Minibinder mutations against a DUF6916 domain-containing protein from Vallitalea guaymasensis

Target sequence: MVDLSTLSKIDFDTHINTTFNLSKEDTLVDLELIETRDCSTSKIESFSLLFKGPVDTLYPQDTYSLDHEKMGELNILIVPVDKNEKGIYYEAIFTRFKK

Starting binder sequence: QSRDEFITKKLDERKEKVLKKLRKKQDEYSPEEIKVFEQQIDNAEKKVLRAYPKGLVKGDVESSFNKMIKYVLQIPDGSAIIFINFQ

Predicted complex (target, then binder):
């Protein structure tokens, strides 16, 4: 289990277009990380991740275990934010106050 | 259409209650932190309102909104990493 407090946007940047496996109740689903964005301000360090999943199954807002070949197991809150003919899209946001 | 108006009204009312709670805690935070929390609360409403007509909100809209903002009102001073699905 990876400590999420140690991660930055840069850690995810090298894994754009790779697969994170979502597991829930013995189901394993491929989510592709397709985008990262910097959302920081002067007081807030923040970034977002956008994942694409299958179009035929909606995973509602929740914290899921996402497993990545290089990054390991991440317990991340994701929220469905869009849907089109190519898939259902989920966002995760990391936010911390700067010290 | 009338369902969309009802949903918007429900979320606006819930958002106003959350903002009132935040304003009661104003002395616990800096003005800049308050602005961040207000923006995050507003963004949470917008995200639910965009997702609802697309069929992406399972359950009720107030529950989805509440889950997104629950950490804003209970965040410990200064040190926590916040998972917030706002934008």
């Amino acid at each position: 289990m990876v400590d999420l407090s140690t991660l930055s946007k840069i850690d995810f940047d090298t894994h754009i277009n790779t697969t994170f496996n979502l597991s829930k109740e013995d189901t394993l689903v491929d989510l592709e990380l397709i985008e990262t964005r910097d959302c920081s301000t002067s007081k807030i360090e923040s970034f977002s991740l956008l994942f694409k999943g299958p179009v035929d199954t909606l995973y509602p807002q929740d914290t899921y275990s996402l497993d990545h070949e290089k990054m390991g197991e991440l317990n991340i809150l994701i929220v469905p934010v869009d849907k089109n003919e190519k898939g259902i899209y989920y966002e995760a946001i990391f936010t911390r106050f700067k010290k | 259409q009338s369902r969309d108006e009802f949903i918007t009204k429900k979320l606006d009312e819930r958002k106003e209650k959350v903002l009132k709670k935040l304003r009661k805690k104003q002395d616990e935070y800096s003005p800049e932190e308050i602005k961040v929390f207000e923006q995050q609360i507003d963004n949470a409403e917008k995200k639910v309102l965009r997702a609802y007509p697309k069929g992406l909100v399972k359950g009720d809209v107030e529950s989805s909104f509440n889950k997104m903002i629950k950490y804003v009102l209970q965040i410990p001073d200064g040190s926590a990493i916040i998972f917030i699905n706002f934008q």

The site is mostly β-strand, including target residues 75–83 and 91–97, with nearby loops carrying Lys43, Leu58, Pro60 and Gln61. The 87-residue binder meets it through helices 2, 3 and 4 and adjoining loops. All structures and binding effects here come from computation, not experiment. Mutations are always in the binder, and each variant is compared with its parent, the best design up to that point.

The first variant changes glutamate 13 to arginine and serine 79 to asparagine, neither in steady contact with the target. It ranks level with the parent. The binder shifts, but Arg13 stays clear of the target and Asn79 only grazes its Ser5 and Lys99.

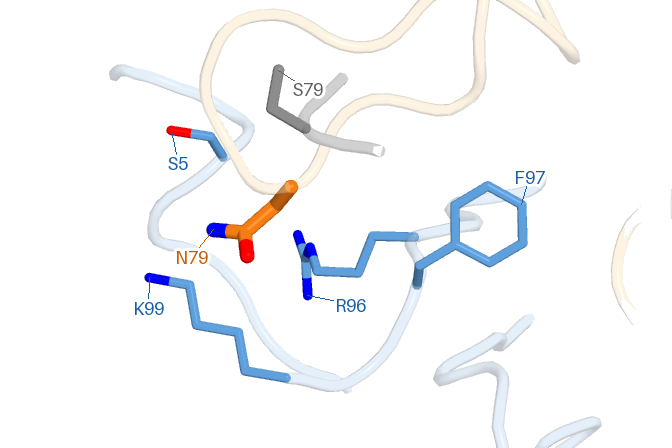
Serine 79 to asparagine near target Ser5 and Lys99, with the old side chain gray, the new one orange and target residues blue. Dashes in these pictures mark polar contacts in a single prediction; the discussion ignores those that don't recur across predictions.

Next come threonine 8 to glutamate, isoleucine 81 to leucine and isoleucine 84 to leucine. Only Ile84 has a steady contact, a backbone hydrogen bond with target Ile93. The computed effect is neutral. In a shifted pose that bond goes while binder Phe86 settles against target Thr95 and Arg96, possibly an even trade.

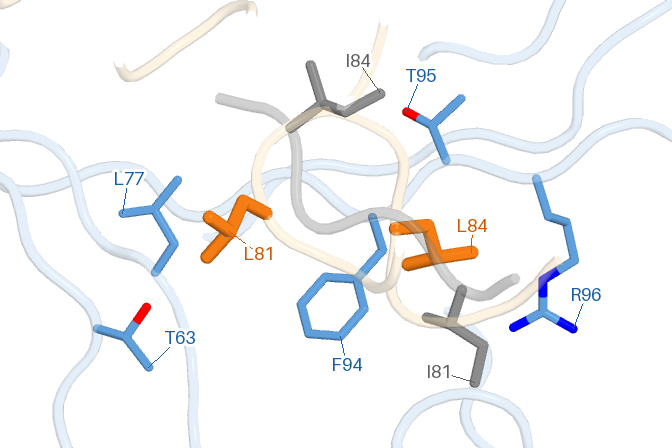
Isoleucines 81 and 84 to leucine, poses overlaid, near target Leu77, Phe94 and Thr95.

Glutamine 40 to asparagine and alanine 51 to glutamine alter light contacts with target Thr95 and Pro80, respectively, while leucine 56 to methionine replaces a loop residue lying against target Pro80, Val81 and Asp82. The variant ranks much lower, with no reliable binding pose. Flexible methionine may fit that patch less well than branched leucine, although any of the mutations could be responsible.

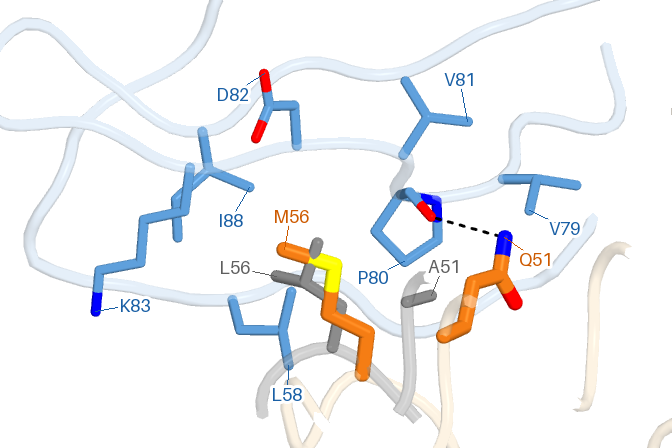
Leucine 56 to methionine and alanine 51 to glutamine beside target Pro80, Val81 and Asp82.

Another variant combines glutamate 32 to aspartate, lysine 47 to arginine and phenylalanine 86 to tryptophan. Glu32 brushes target Lys43, Lys47 forms a salt bridge with target Glu91, and Phe86 skims target Glu91 and Ile93. The ranking hardly moves. Arg47 keeps the bridge and Asp32 makes one with Lys43. In the shifted pose, Trp86 lies against target Glu45, Phe47 and Phe94–Arg96 and hydrogen-bonds to the backbone of target Leu4 and Leu7. Why this earns nothing is unclear.

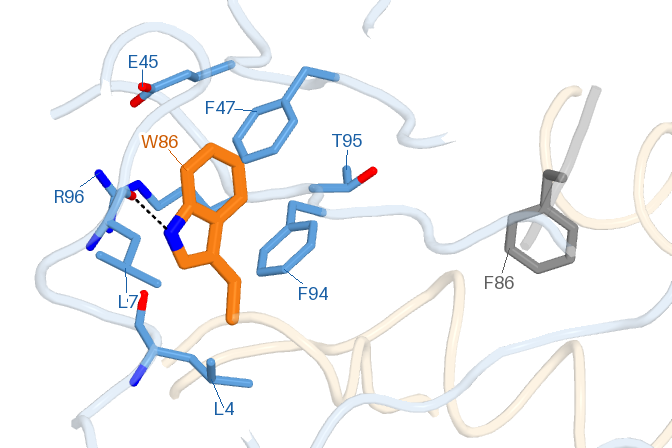
Phenylalanine 86 to tryptophan, poses overlaid, by target Leu4, Phe47 and Phe94.

Alanine 51 to tyrosine, beside target Pro80, comes with isoleucine 81 to valine and isoleucine 82 to glutamine. Ile81 has no steady partner, and Ile82 grazes target Thr95. The set is computed to be unfavorable, and its placement is uncertain. Tyrosine may be too bulky here, or the other mutations may weaken helix 4.

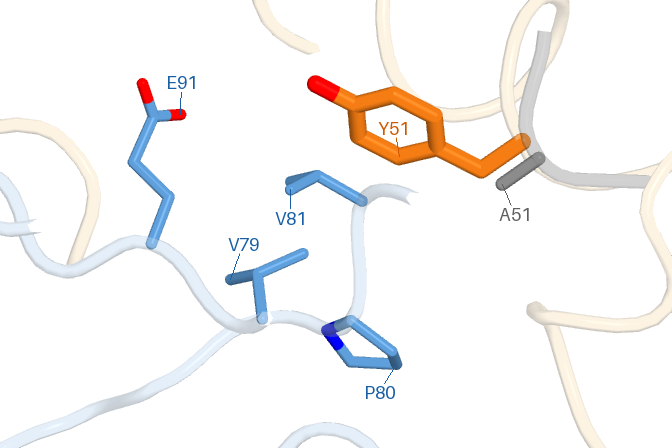
Alanine 51 to tyrosine near target Val79, Pro80 and Val81.

Serine 64 to valine removes a hydroxyl that hydrogen-bonds to target Gln61, while glycine 78 to arginine and isoleucine 81 to phenylalanine alter positions without steady contacts. This variant ranks about even. Val64 only brushes Gln61, Arg78 reaches target Phe97, and Phe81 fills the patch around target Phe47 and Phe94. The added packing may offset the lost bond.

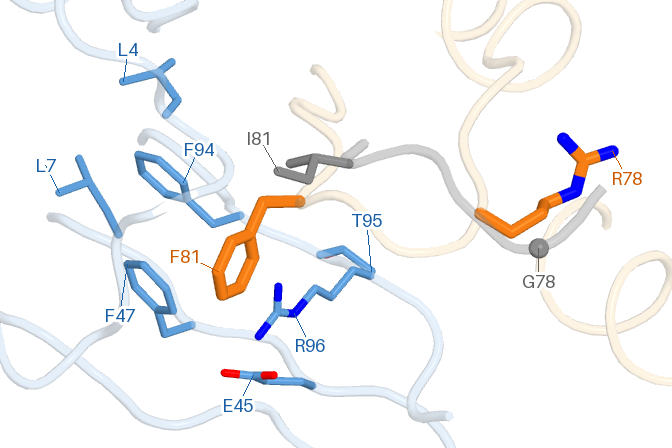
Isoleucine 81 to phenylalanine and glycine 78 to arginine, with target Phe47, Phe94 and Arg96.

Leucine 56 to methionine, at target Pro80–Asp82, is now combined with isoleucine 82 to serine and phenylalanine 86 to methionine, both light contacts on the target's 91–97 strand. The result is computed to be strongly unfavorable, without a dependable pose. Its recurrence with different companions casts suspicion on Met56.

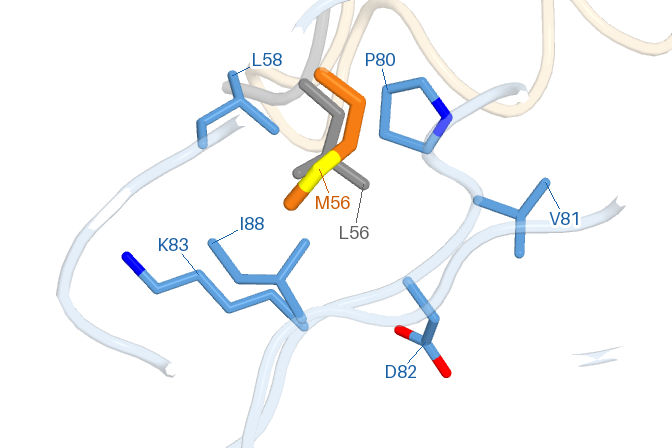
Leucine 56 to methionine beside target Pro80, Val81 and Asp82.

Serine 64 to asparagine and isoleucine 75 to methionine both lie in helix 3, where Ser64 bonds to target Gln61 and Ile75 has no steady partner. The variant ranks higher and becomes the parent. The binder shifts, Asn64 bonds to Gln61 through its backbone, and Met75 rests on target Thr95. Methionine's longer reach may help, but the two effects cannot be separated.

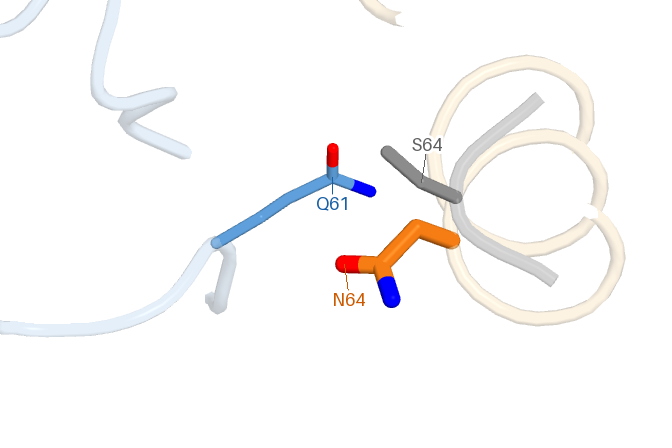
Serine 64 to asparagine next to target Gln61.

Phenylalanine 37 to leucine and alanine 80 to tryptophan follow. Phe37 lies against target Phe97, which Ala80 only skims. The pair is computed to be neutral. With the binder repositioned, Leu37 loosens its contact, Trp80 packs against target Leu4, Phe47 and Phe94–Arg96, and binder Lys54 bonds to the backbone of target Val81. Again, an aromatic ring in this patch accompanies no net gain.

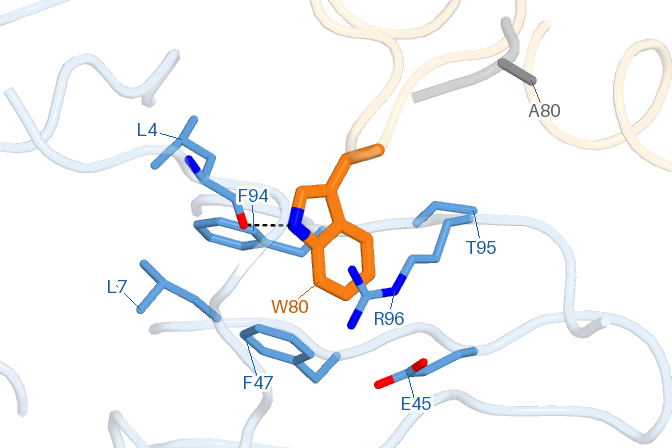
Alanine 80 to tryptophan, poses overlaid, by target Leu4, Phe47 and Phe94.

In this parent, binder Glu32 forms a salt bridge with target Lys43, and Phe37 still meets target Phe97. Changing glutamate 32 to threonine and phenylalanine 37 to tryptophan ranks far lower, leaving the pose unresolved. The lost charge, the larger ring or both could be the cause.

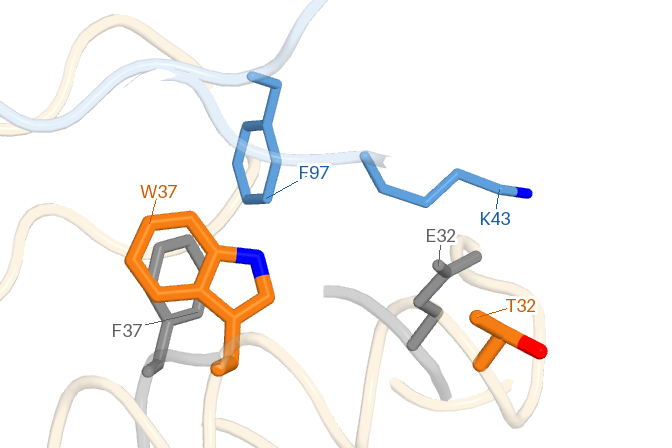
Phenylalanine 37 to tryptophan and glutamate 32 to threonine, overlaid on the parent's pose, with target Phe97 and Lys43.

The next mutations are glutamate 33 to methionine, lysine 58 to phenylalanine and proline 76 to alanine. Glu33 rests on target Phe97, Lys58 on target Leu58 and Pro60, and Pro76 has no steady contact. The variant ranks lower and has no trustworthy pose. A rigid ring may fit poorly where lysine's slender chain lay.

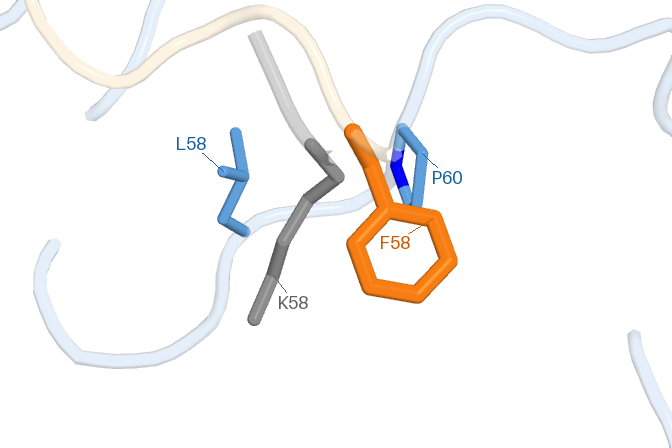
Lysine 58 to phenylalanine beside target Leu58 and Pro60.

Valine 36 to isoleucine, phenylalanine 37 to leucine and leucine 56 to methionine all alter packing residues: Val36 meets target Ile44 and Phe97, Phe37 meets Phe97, and Leu56 meets target Pro80–Asp82. Together they are computed to be highly unfavorable, with no clear docking position. Leu37 appeared in a neutral variant, so Met56 is again the likelier culprit.

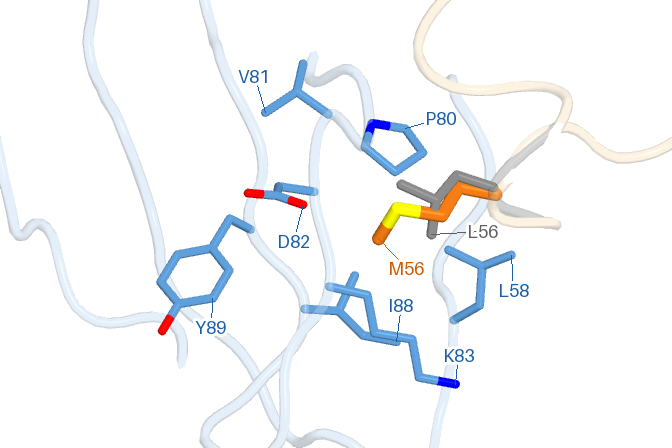
Leucine 56 to methionine, overlaid on the parent's pose, near target Pro80, Val81 and Asp82.

Glycine 55 to arginine, methionine 68 to phenylalanine and serine 79 to alanine come together. Gly55 grazes target Leu58, Met68 lies against target Gln61, and Ser79 has no steady partner. The ranking drops sharply and the pose becomes uncertain. Replacing glycine may strain the loop, or the ring may crowd Gln61.

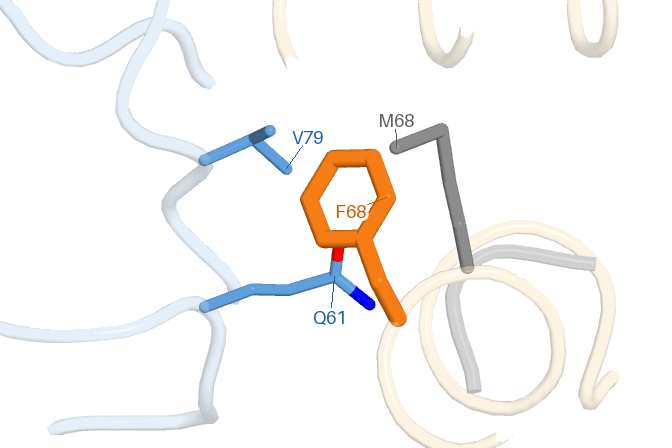
Methionine 68 to phenylalanine, overlaid on the parent's pose, near target Gln61 and Val79.

Methionine 68 to phenylalanine is then paired with lysine 58 to asparagine, changing the contacts with target Gln61 and with target Leu58 and Pro60. This also ranks much lower, without a reliable pose. Phe68 is the shared suspect, though short, polar asparagine is probably a poor match for that nonpolar patch too.

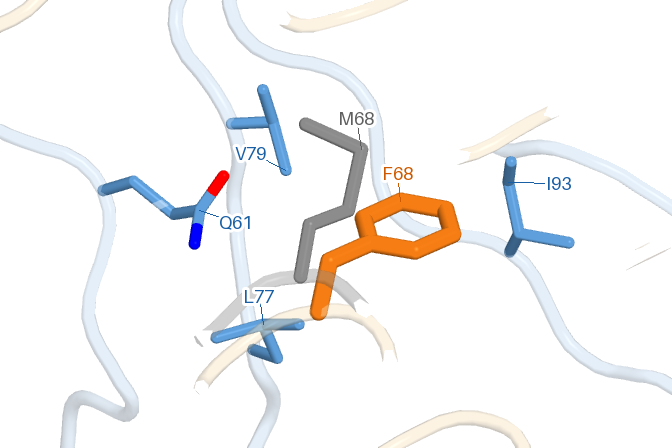
Methionine 68 to phenylalanine with target Gln61, Leu77 and Val79.

Alanine 51 to aspartate, next to target Pro80, accompanies methionine 75 to isoleucine, which reverts the residue resting on target Thr95. The pair is computed to be very unfavorable, and no convincing pose emerges. Since the starting design docks with Ile75, a charge against a nonpolar surface at position 51 is a plausible further cost.

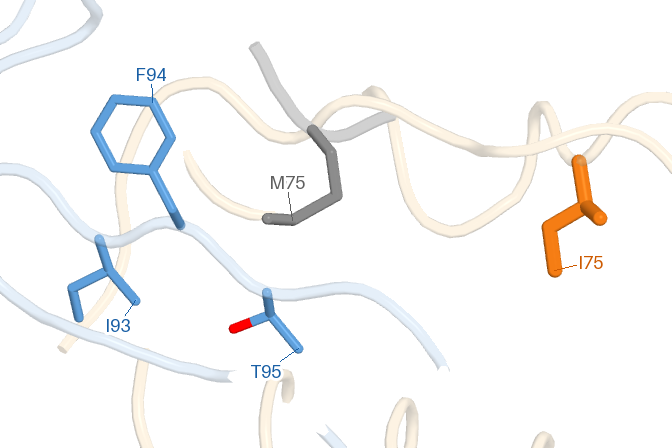
Methionine 75 to isoleucine, overlaid on the parent's pose, by target Phe94 and Thr95.

Glutamate 33 to glutamine, alanine 51 to isoleucine and proline 76 to leucine are tried together. Glu33 lies on target Phe97, Ala51 skims target Pro80, and Pro76 makes no steady contact. The combination is computed to be favorable and becomes the parent. Gln33 keeps its contact, Ile51 packs against target Val81, and Leu76 has no steady partner. As the pose shifts, binder Lys54 bonds to the Val81 backbone, Asn64 adds a bond to target Gln61 and Phe83 reaches Phe97, while binder Tyr71 leaves target Leu77. Aliphatic isoleucine may suit position 51 better than glutamine, tyrosine or aspartate, though the credit is shared.

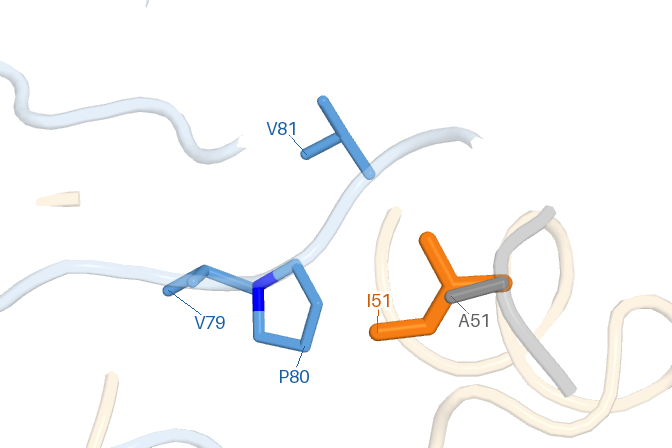
Alanine 51 to isoleucine beside target Val79, Pro80 and Val81.

Glutamine 40 to threonine and phenylalanine 83 to leucine alter a light touch on target Thr95 and packing against target Thr95 and Phe97, respectively. The rank is essentially unchanged. Thr40 loses contact and Leu83 moves onto target Arg96, suggesting neither original side chain is essential.

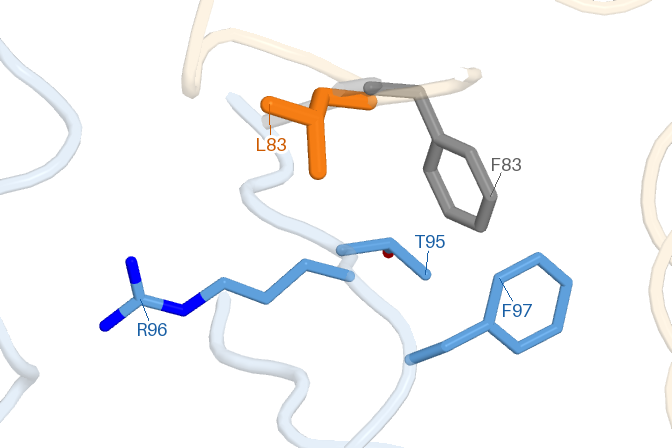
Phenylalanine 83 to leucine near target Thr95, Arg96 and Phe97.

Lysine 47 to asparagine, leucine 56 to lysine and asparagine 85 to tyrosine each change an established contact. Lys47 pairs with target Glu91, Leu56 covers target Pro80–Asp82, and Asn85 hydrogen-bonds to the backbone of target Leu77 and Ile93. The variant ranks far lower and cannot be placed reliably. Losing the salt bridge, the nonpolar packing or the amide's bonds could each explain it.

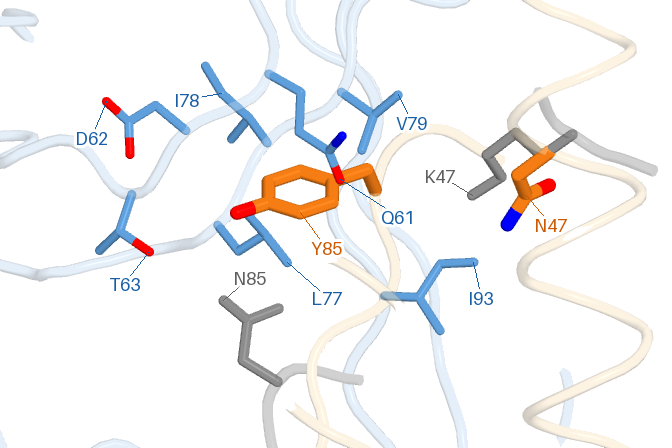
Asparagine 85 to tyrosine and lysine 47 to asparagine, overlaid on the parent's pose, near target Leu77, Val79 and Ile93.

Valine 48 to isoleucine, lysine 58 to valine and methionine 68 to leucine are also combined. Val48 has no steady contact, Lys58 rests on target Pro60, and Met68 on target Gln61 and Val79. This variant ranks much higher and is kept. Val58 covers target Leu58 as well as Pro60, while Ile48 and Leu68 touch the target only lightly. The binder shifts, bringing its Lys47 against Val79 and its Tyr71 against target Ile76, with a bond to the backbone of target Leu77. Binder Asn64 and Ile84 lose hydrogen bonds, and Phe83 leaves target Phe97. Compact aliphatic side chains may let the helices seat better, but no mutation is isolated.

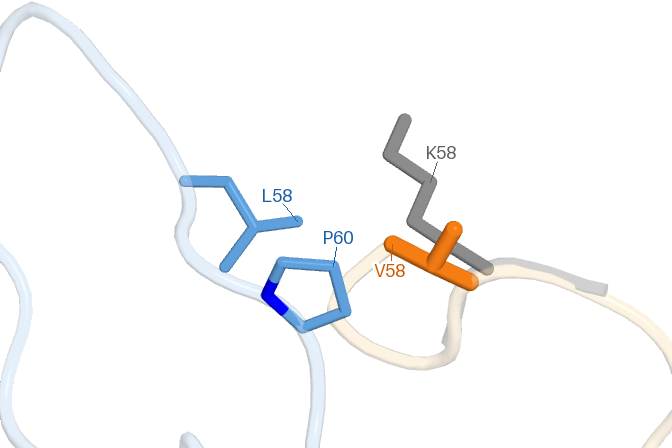
Lysine 58 to valine beside target Leu58 and Pro60.

That variant is the best overall, ranking far above the start with a confidently predicted interface. It carries Gln33, Ile48, Ile51, Val58, Asn64, Leu68, Met75 and Leu76.

Final binder sequence: QSRDEFITKKLDERKEKVLKKLRKKQDEYSPEQIKVFEQQIDNAEKKILRIYPKGLVVGDVESNFNKLIKYVLQMLDGSAIIFINFQ

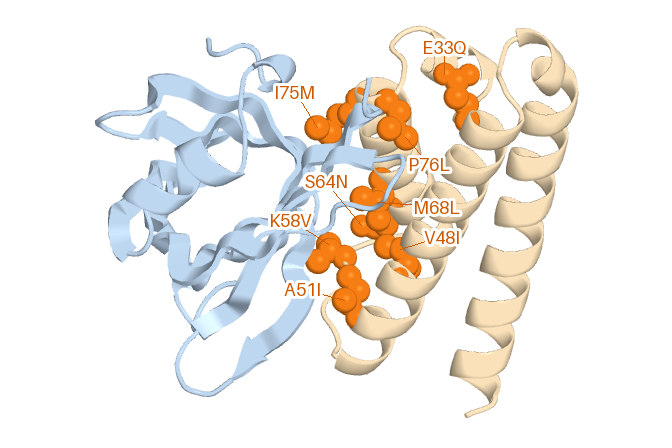
The final complex, target pale blue and binder pale orange, with side chains that differ from the start as orange spheres.

The predictions favor branched aliphatic side chains at binder positions 51 and 56, facing target Pro80–Asp82, and at 58, facing target Leu58 and Pro60. Binder Gln33, Val36 and Phe37 gather around target Phe97, while Tyr71 lies on target Ile76 and Leu77, and Met75 and Leu76 cover target Phe94–Phe97. Positive charges at binder 47, 54 and 67 pair with target Glu91, Asp82 and Asp62, respectively, and binder Asn64 meets target Gln61.

Because mutations come in groups, the warnings are inferences. The predictions disfavor replacing binder Leu56, phenylalanine at 58 or 68, asparagine at 58, and polar or aromatic residues at 51. Variants adding aromatic bulk near target Phe47 and Phe94 gain contacts but no computed advantage.